The target, a bacterial ABM domain-containing protein: MFARFYKFYITSEYFDDLLKFFDEKAKPLIESVDGHLGIHSVRTSETECIMVSFYTNKDAAEAASEKAAVIFVEMGKWMSAPPEVMGEGEVLRSLNLGH

The starting binder, an antibody Fv: VH: EVQLQESGPSLVKPSQTLSLTCSVTGDSISFFDWSWIRKFPGNKLEYMGYIRSSGSTYYHPSLKSRISITRDTSKNQYYLQLNSVTTEDTATYYCARGIYTYWGQGTSVTVSS VL: DIVLTQSPATLSVTPGDSVSLSCRASQSIIFFLHWYQQKSHESPRLLIKYGRFKSSGIPSRFSGSGSGTDFTLSINSVETEDFGMYFCQQSYSQSYTFGGGTKLEIK

In silico complex, binder last:
């Protein structure tokens, strides 16, 4: 399993618009990617969000790049700056407690 | 439409501080990242740094000891200070919104005795 | 810093020719690569975002391709207004960098 971490820069006024875009447009694109295992998106401050994407392997992450770029272009109208990659790599442990 | 305009001195002496202003119209400076970029003689571009919508800053490591980017949201302006300039700081200086969309016209600065 | 190497440094062409400009990154930048045009005495103008998405108002003769380390800007049927400098720039890391540029000039 492979993960990639992004940091997004968004003003508080645009968070609801971004979430609506995610639910209506980004989610279907993500679901269409073979080997995409899901995402978690976390609001870390009034102006920042960290998102982690999970893939079956590194090749699946690379194959997803085109659809990820489409999403990032569309998100640009709600972002104060381009997203950046915080890191990526092999998932060493995955523990799901099932709550 | 968003417009950006640089202003400041065209000539600065070595060892002095270069101070530039970017005046922004058509958008609130509080909602985006705002950058300073320079173009050297010979057509090389250098990204100097930015001030985020939050007010925090990022500076290119090569400039970190000499650069300061600040803003005044009430005037819708942001500023560049570059300390201890040398002739190697001679360039055209641009302000820009983010890294993609809107650039000022540029202002030429010469560092010379 | 992530180094972007543009080639060729100068490209001399006749209007109507089709050309390709190369930008190579020193490490994978996935799709975080943008292309700019700068004509004499003008500010840079964004052409392409994220390797392949044309900015608003950019003519259809411009296109971008590539991902990872190798990126290409293509101009089909160069027009006289296209002569000038072309720069790539990466936003993969906070330490944004530009390529050295390609000069597109009349033959």

The site spans a target helix from S65 to G76, the loop from M79 to P83, a strand carrying E84 and V85, and residues near the N-terminus such as Y6, Y9 and T11. Binder residues take the prefix H: or L: for the heavy or light chain, numbered sequentially along each, and target residues have no prefix. All structures and outcomes here are predicted rather than measured, and real binding may differ.

The first mutant combines H:F31M, H:Y100L and L:F32Y. In the starting design, H:F31 lies against T11 and E13, H:Y100 rests on P82, and L:F32 sits among Y6, F72, P83 and V85. Were the binder to take on these replacements, the predicted result would be a large loss of binding. No reliable complex emerges. A hydroxyl may be unwelcome in the hydrophobic surroundings of L:F32, though two heavy-chain rings also disappear.

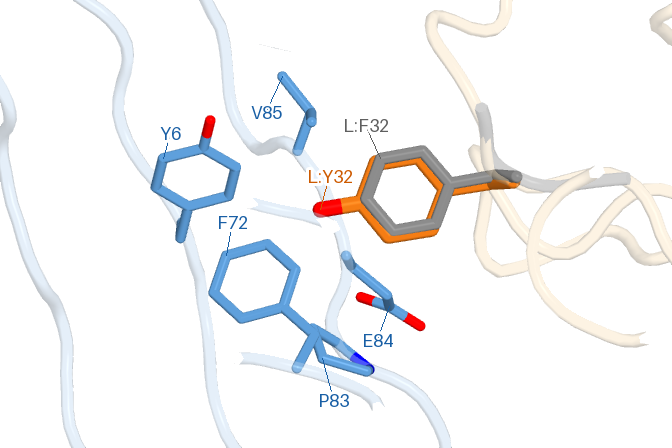
L:F32Y among Y6, F72, P83 and V85, with the old side chain gray, the new one orange and target residues blue. In every panel, a dashed line is a polar contact in that particular model; a bond that most other predictions lack is treated as absent in the text.

Next come H:R52T, H:S53A, H:Y100P and L:R52V. H:R52 hydrogen-bonds to Y9, H:S53 grazes T47 and S80, H:Y100 meets P82, and L:R52 forms a salt bridge with E66. If these are engineered into the binder, the target is expected to find it a much looser partner. Its placement becomes uncertain, plausibly because both arginine interactions are removed.

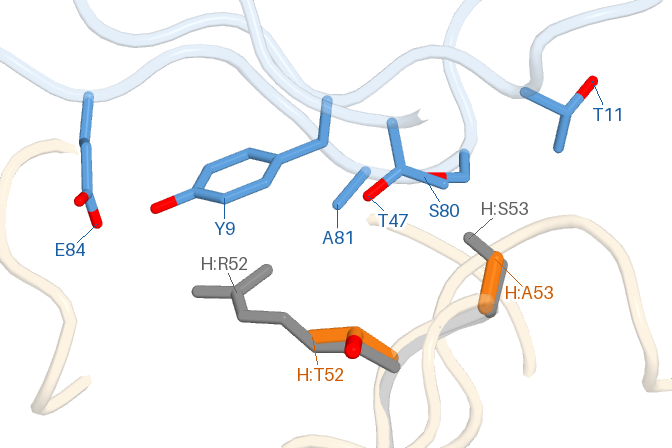
H:R52T and H:S53A laid onto the incumbent's pose, near Y9, T47 and S80.

Another mutant carries L:F32I, L:F53W, L:Q94H and L:Y96M. L:F32 fills its hydrophobic patch and L:F53 covers A69, V70 and V73, while L:Q94 only brushes Y9 and E84, as L:Y96 does P82. As for this set, the binder ends up binding worse in the prediction. L:W53 keeps the helix contacts, L:H94 meets E84 and L:M96 meets P82, but L:I32 hardly reaches F72 and V85. The underfilled patch probably outweighs the gains.

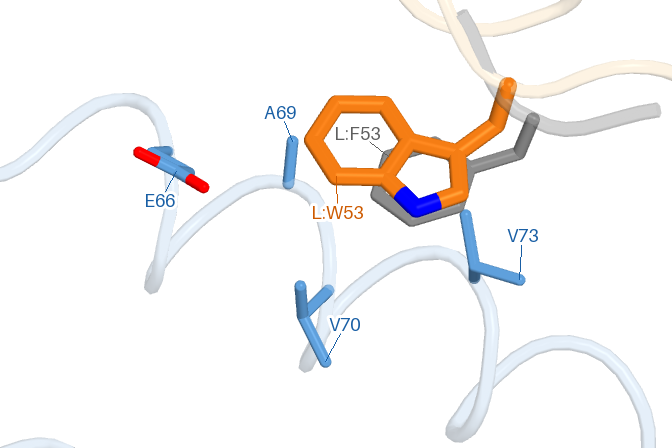
L:F53W beside A69, V70 and V73.

L:F31N, L:F53Y, L:Y92I and L:Q94L are tried together. L:F31 lies along S65, A68, A69 and F72, L:F53 covers the same helix, L:Y92 touches V85, and L:Q94 skims Y9 and E84. Were the binder to adopt them, the result would be an improvement in predicted binding, and this mutant becomes the incumbent. L:N31 hydrogen-bonds to the S65 backbone, and L:Y53 keeps its packing while bonding to the side chain and backbone of E66. L:I92 pairs backbone to backbone with V85, and L:L94 rests on E84. Satisfying exposed polar groups while retaining hydrophobic contact may explain the gain.

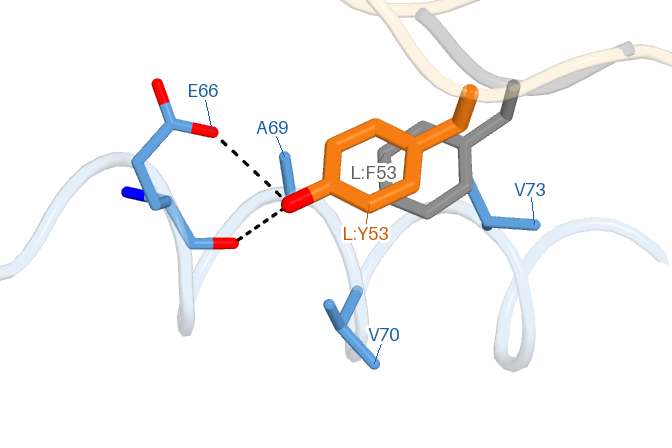
L:F53Y beside E66, A69, V70 and V73.

On that background come H:D33Y, L:F32I and L:Y50M. H:D33 hydrogen-bonds to S80 and touches A81, L:F32 occupies its patch, and L:Y50 contacts A69, F72, V73 and P83. If these are built in, the target is predicted to find the binder a far looser partner. No dependable pose is found. Removing both rings beside F72 may hollow out the middle of the interface.

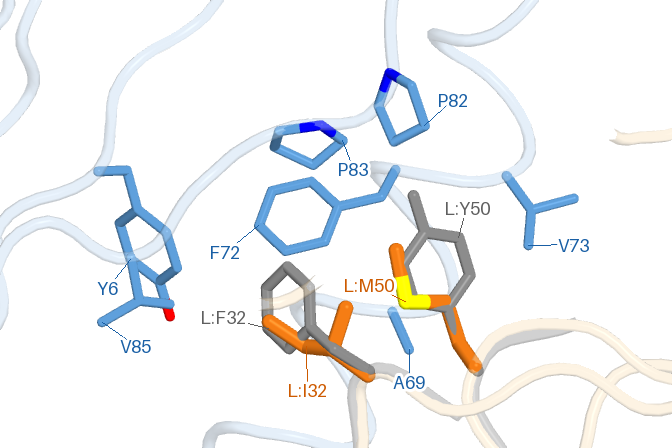
L:Y50M and L:F32I laid onto the incumbent's pose, near Y6, F72, V73 and P83.

H:R52S, L:F32W and L:Y53D alter the residues facing Y9, the hydrophobic patch and the helix from E66 to V73, respectively. With this combination, the binder ends up with much worse modelled binding. The new contacts cannot be assigned, but tryptophan may be too bulky for the patch, and aspartate would bring a negative charge close to E66.

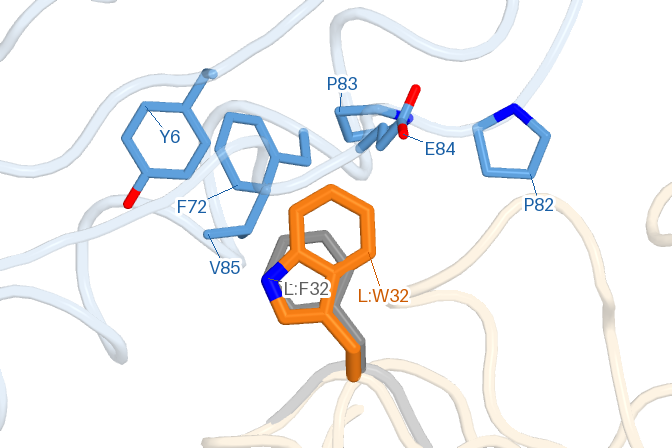
L:F32W laid onto the incumbent's pose, among Y6, F72, P83 and V85.

The next replacements are H:G98D, H:I99P and L:N31D. H:G98 lies just within reach of S80 and P82, H:I99 leans on P82, and L:N31 bonds to the S65 backbone. Were the binder to take them on, the computed result would be a severe loss of binding. The complex is left undefined. Proline may distort the heavy-chain loop, and aspartate, unlike asparagine, cannot normally donate a side-chain hydrogen bond.

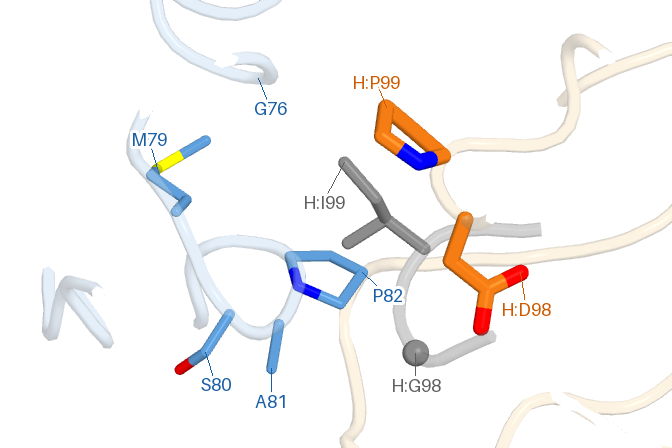
H:I99P and H:G98D beside S80, A81 and P82.

H:G98M, L:R52K and L:S55V follow. H:G98 grazes S80 and P82, L:R52 pairs with E66, and L:S55 has no consistent target contact. If these are engineered in, the target is expected to find the binder a tighter partner, so all three pass into the incumbent. H:M98 reaches A81, L:K52 preserves the salt bridge, and L:V55 still has no steady contact. Nearby, H:I99 gains M79 and S80, and H:Y100 gains G76. A closer fit against the target loop is a likely reason, although no replacement is tested alone.

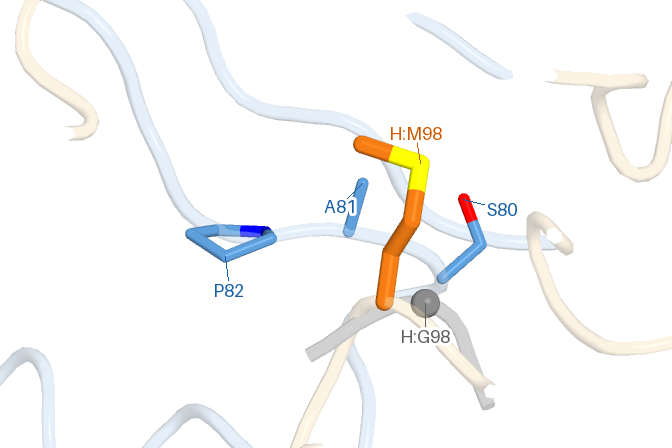
H:G98M beside S80, A81 and P82.

A further mutant has H:Y100F, L:I30M, L:F32N and L:Y50F. H:Y100 touches G76, L:I30 touches R4 and V85, L:F32 fills the patch, and L:Y50 covers A69, F72 and V73. As for these replacements, the binder is predicted to end up binding far worse. It finds no convincing position on the target. A small polar asparagine in the hydrophobic patch is the chief suspect, since the other changes are conservative.

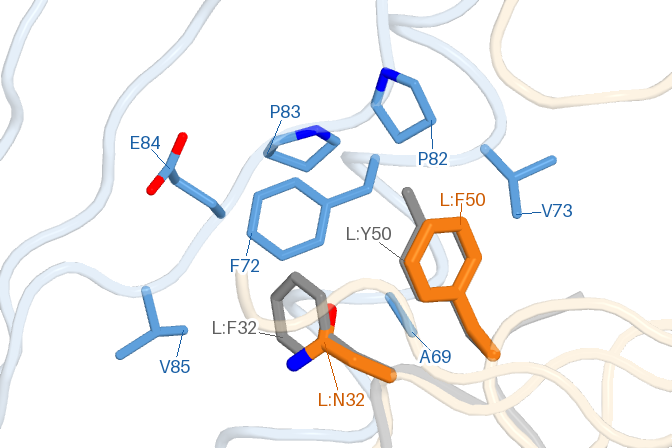
L:F32N and L:Y50F laid onto the incumbent's pose, near A69, F72, V73 and V85.

Then come H:F32Y, H:M98D and L:Y53K. H:F32 lightly contacts T11, M79 and S80, H:M98 meets A81, and L:Y53 covers the helix and bonds to the E66 backbone. Were the binder to acquire this set, the expected result would be a large loss of binding. The pose is unreliable, perhaps because two charged groups now face largely nonpolar surfaces.

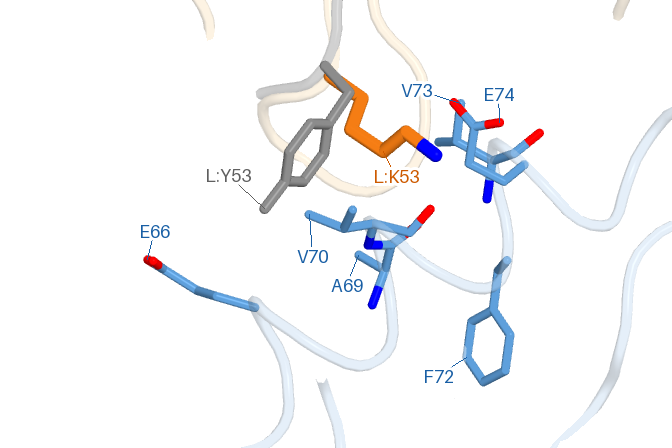
L:Y53K laid onto the incumbent's pose, near E66, A69, V70 and V73.

H:F31Y, L:Y53E and L:I92L change the ring against T11 and E13, the ring over A69, V70 and V73, and the residue paired with V85. If they are introduced, the target is predicted to find the binder a much looser partner. No trustworthy contacts can be read. Glutamate would cover the hydrophobic helix face poorly and might repel E66.

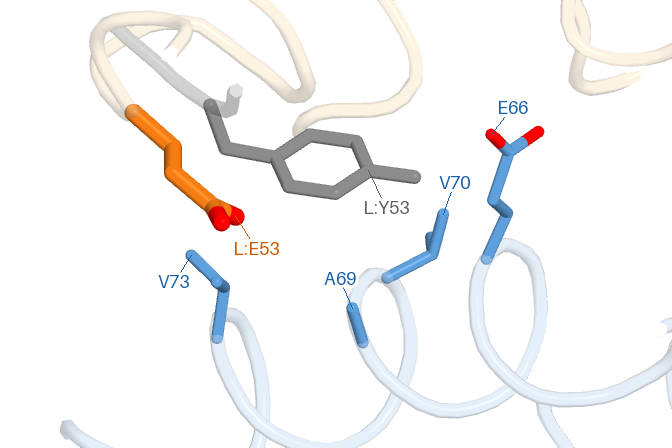
L:Y53E beside E66, A69, V70 and V73.

Another mutant joins H:F32M, H:Y100R and L:I30Y. H:F32 skims T11, M79 and S80, H:Y100 rests on G76, and L:I30 lies against R4 and V85. With these replacements, the binder ends up with worse computed binding. H:M32 only brushes S80, while H:R100 adds a hydrogen bond to the G76 backbone and L:Y30 extends to E88. The contacts do not explain the loss.

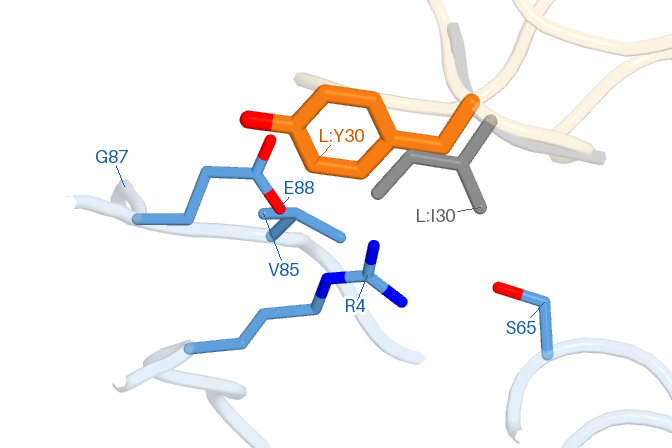
L:I30Y beside R4, V85 and E88.

H:R52Y, L:Y50L and L:L94W are made together. H:R52 lies on Y9, L:Y50 on A69, F72 and V73, and L:L94 on E84. Were the binder to take them on, the result would be a steep drop in predicted binding. Its orientation is unresolved. Leucine may cover the helix less well than a ring, and the two larger aromatics may crowd the area around Y9.

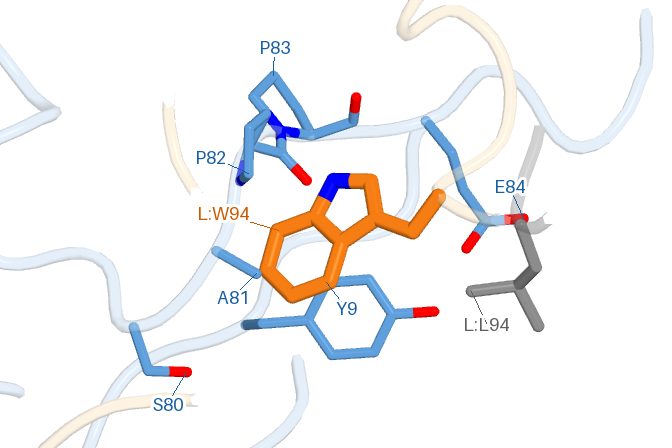
L:L94W laid onto the incumbent's pose, near Y9, A81 and E84.

The light chain next receives L:F32V, L:S91I, L:I92R and L:Y96W. L:F32 fills the patch, L:S91 grazes P82 through E84, L:I92 pairs with V85, and L:Y96 just reaches P82. If these are engineered in, the target is expected to find the binder a far looser partner. L:I91 and L:W96 settle on P82 and L:R92 keeps the backbone bond, but L:V32 retains only a faint contact with V85. Extra packing nearby apparently cannot make up for the missing ring.

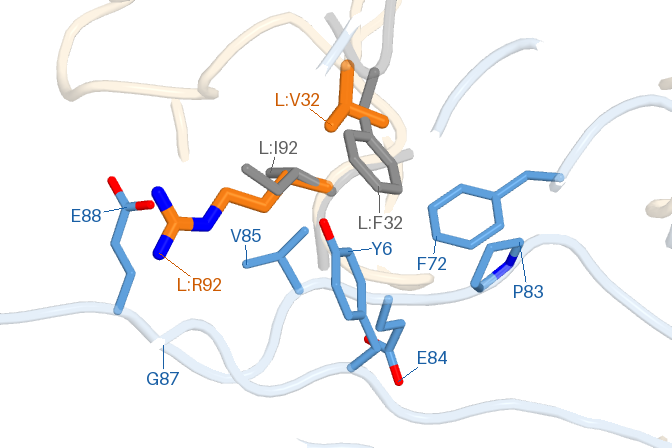
L:I92R and L:F32V near Y6, F72, P83 and V85.

In the heavy chain, H:F32Y, H:D33F and H:Y100D are combined. H:F32 brushes T11, M79 and S80, H:D33 bonds to S80 and touches A81, and H:Y100 meets G76. As for this set, the binder ends up binding better in the prediction, and the mutant becomes the incumbent. H:Y32 presses on S80, and H:F33 gives up a side-chain hydrogen bond but keeps the backbone one and reaches Y9. H:F31 gains a backbone hydrogen bond with T11 and L:L94 gains Y9, whereas H:D100 scarcely touches G76, H:R52 leaves Y9 and H:M98 leaves A81. Better packing around Y9 and S80 may outweigh the losses.

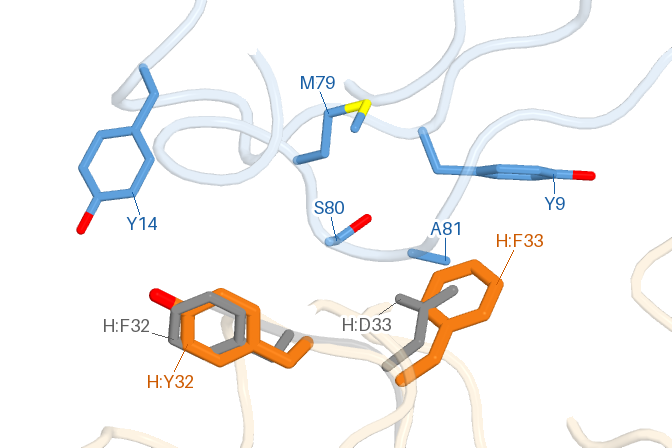
H:D33F and H:F32Y beside Y9, M79, S80 and A81.

This mutant is the best design overall, with far better predicted binding than the start: VH: EVQLQESGPSLVKPSQTLSLTCSVTGDSISFYFWSWIRKFPGNKLEYMGYIRSSGSTYYHPSLKSRISITRDTSKNQYYLQLNSVTTEDTATYYCARMIDTYWGQGTSVTVSS VL: DIVLTQSPATLSVTPGDSVSLSCRASQSIINFLHWYQQKSHESPRLLIKYGKYKVSGIPSRFSGSGSGTDFTLSINSVETEDFGMYFCQQSISLSYTFGGGTKLEIK

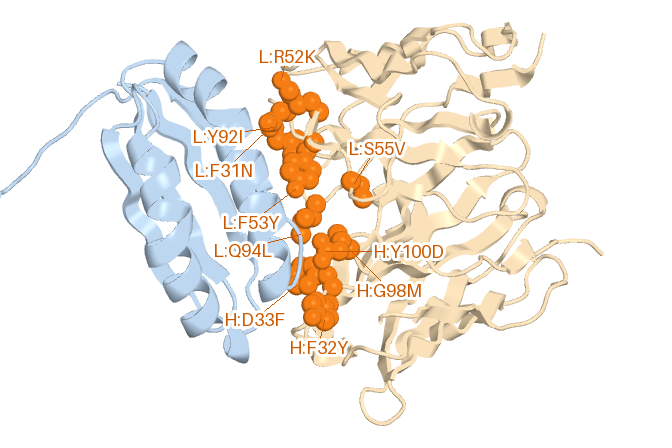
The whole final complex, with the target pale blue, the binder pale orange and side chains that differ from the start as orange spheres.

The predictions favor an aromatic centre, with phenylalanine at L:32 against Y6, F72, P83 and V85, and tyrosines at L:50 and L:53 over the helix. Around it they favor asparagine at L:31 for the S65 backbone, a positive charge at L:52 for E66, and aliphatic residues at L:30, L:92 and L:94 along E84 and V85. L:Y53 no longer bonds to E66 in the final complex, so its ring may matter more than its hydroxyl. In the heavy chain, they favor aromatics at H:31 to H:33 against Y9, T11 and S80, and isoleucine at H:99 along the target loop. The backbone bonds from H:33 to S80 and from L:92 to V85 appear worth preserving.

The predictions disfavor every mutant that replaces L:F32 or L:Y50, puts a charge at L:53, or puts aspartate at H:98. These are inferences from grouped replacements, and H:F32Y, present in both a large loss and a gain, shows how much the accompanying changes can matter.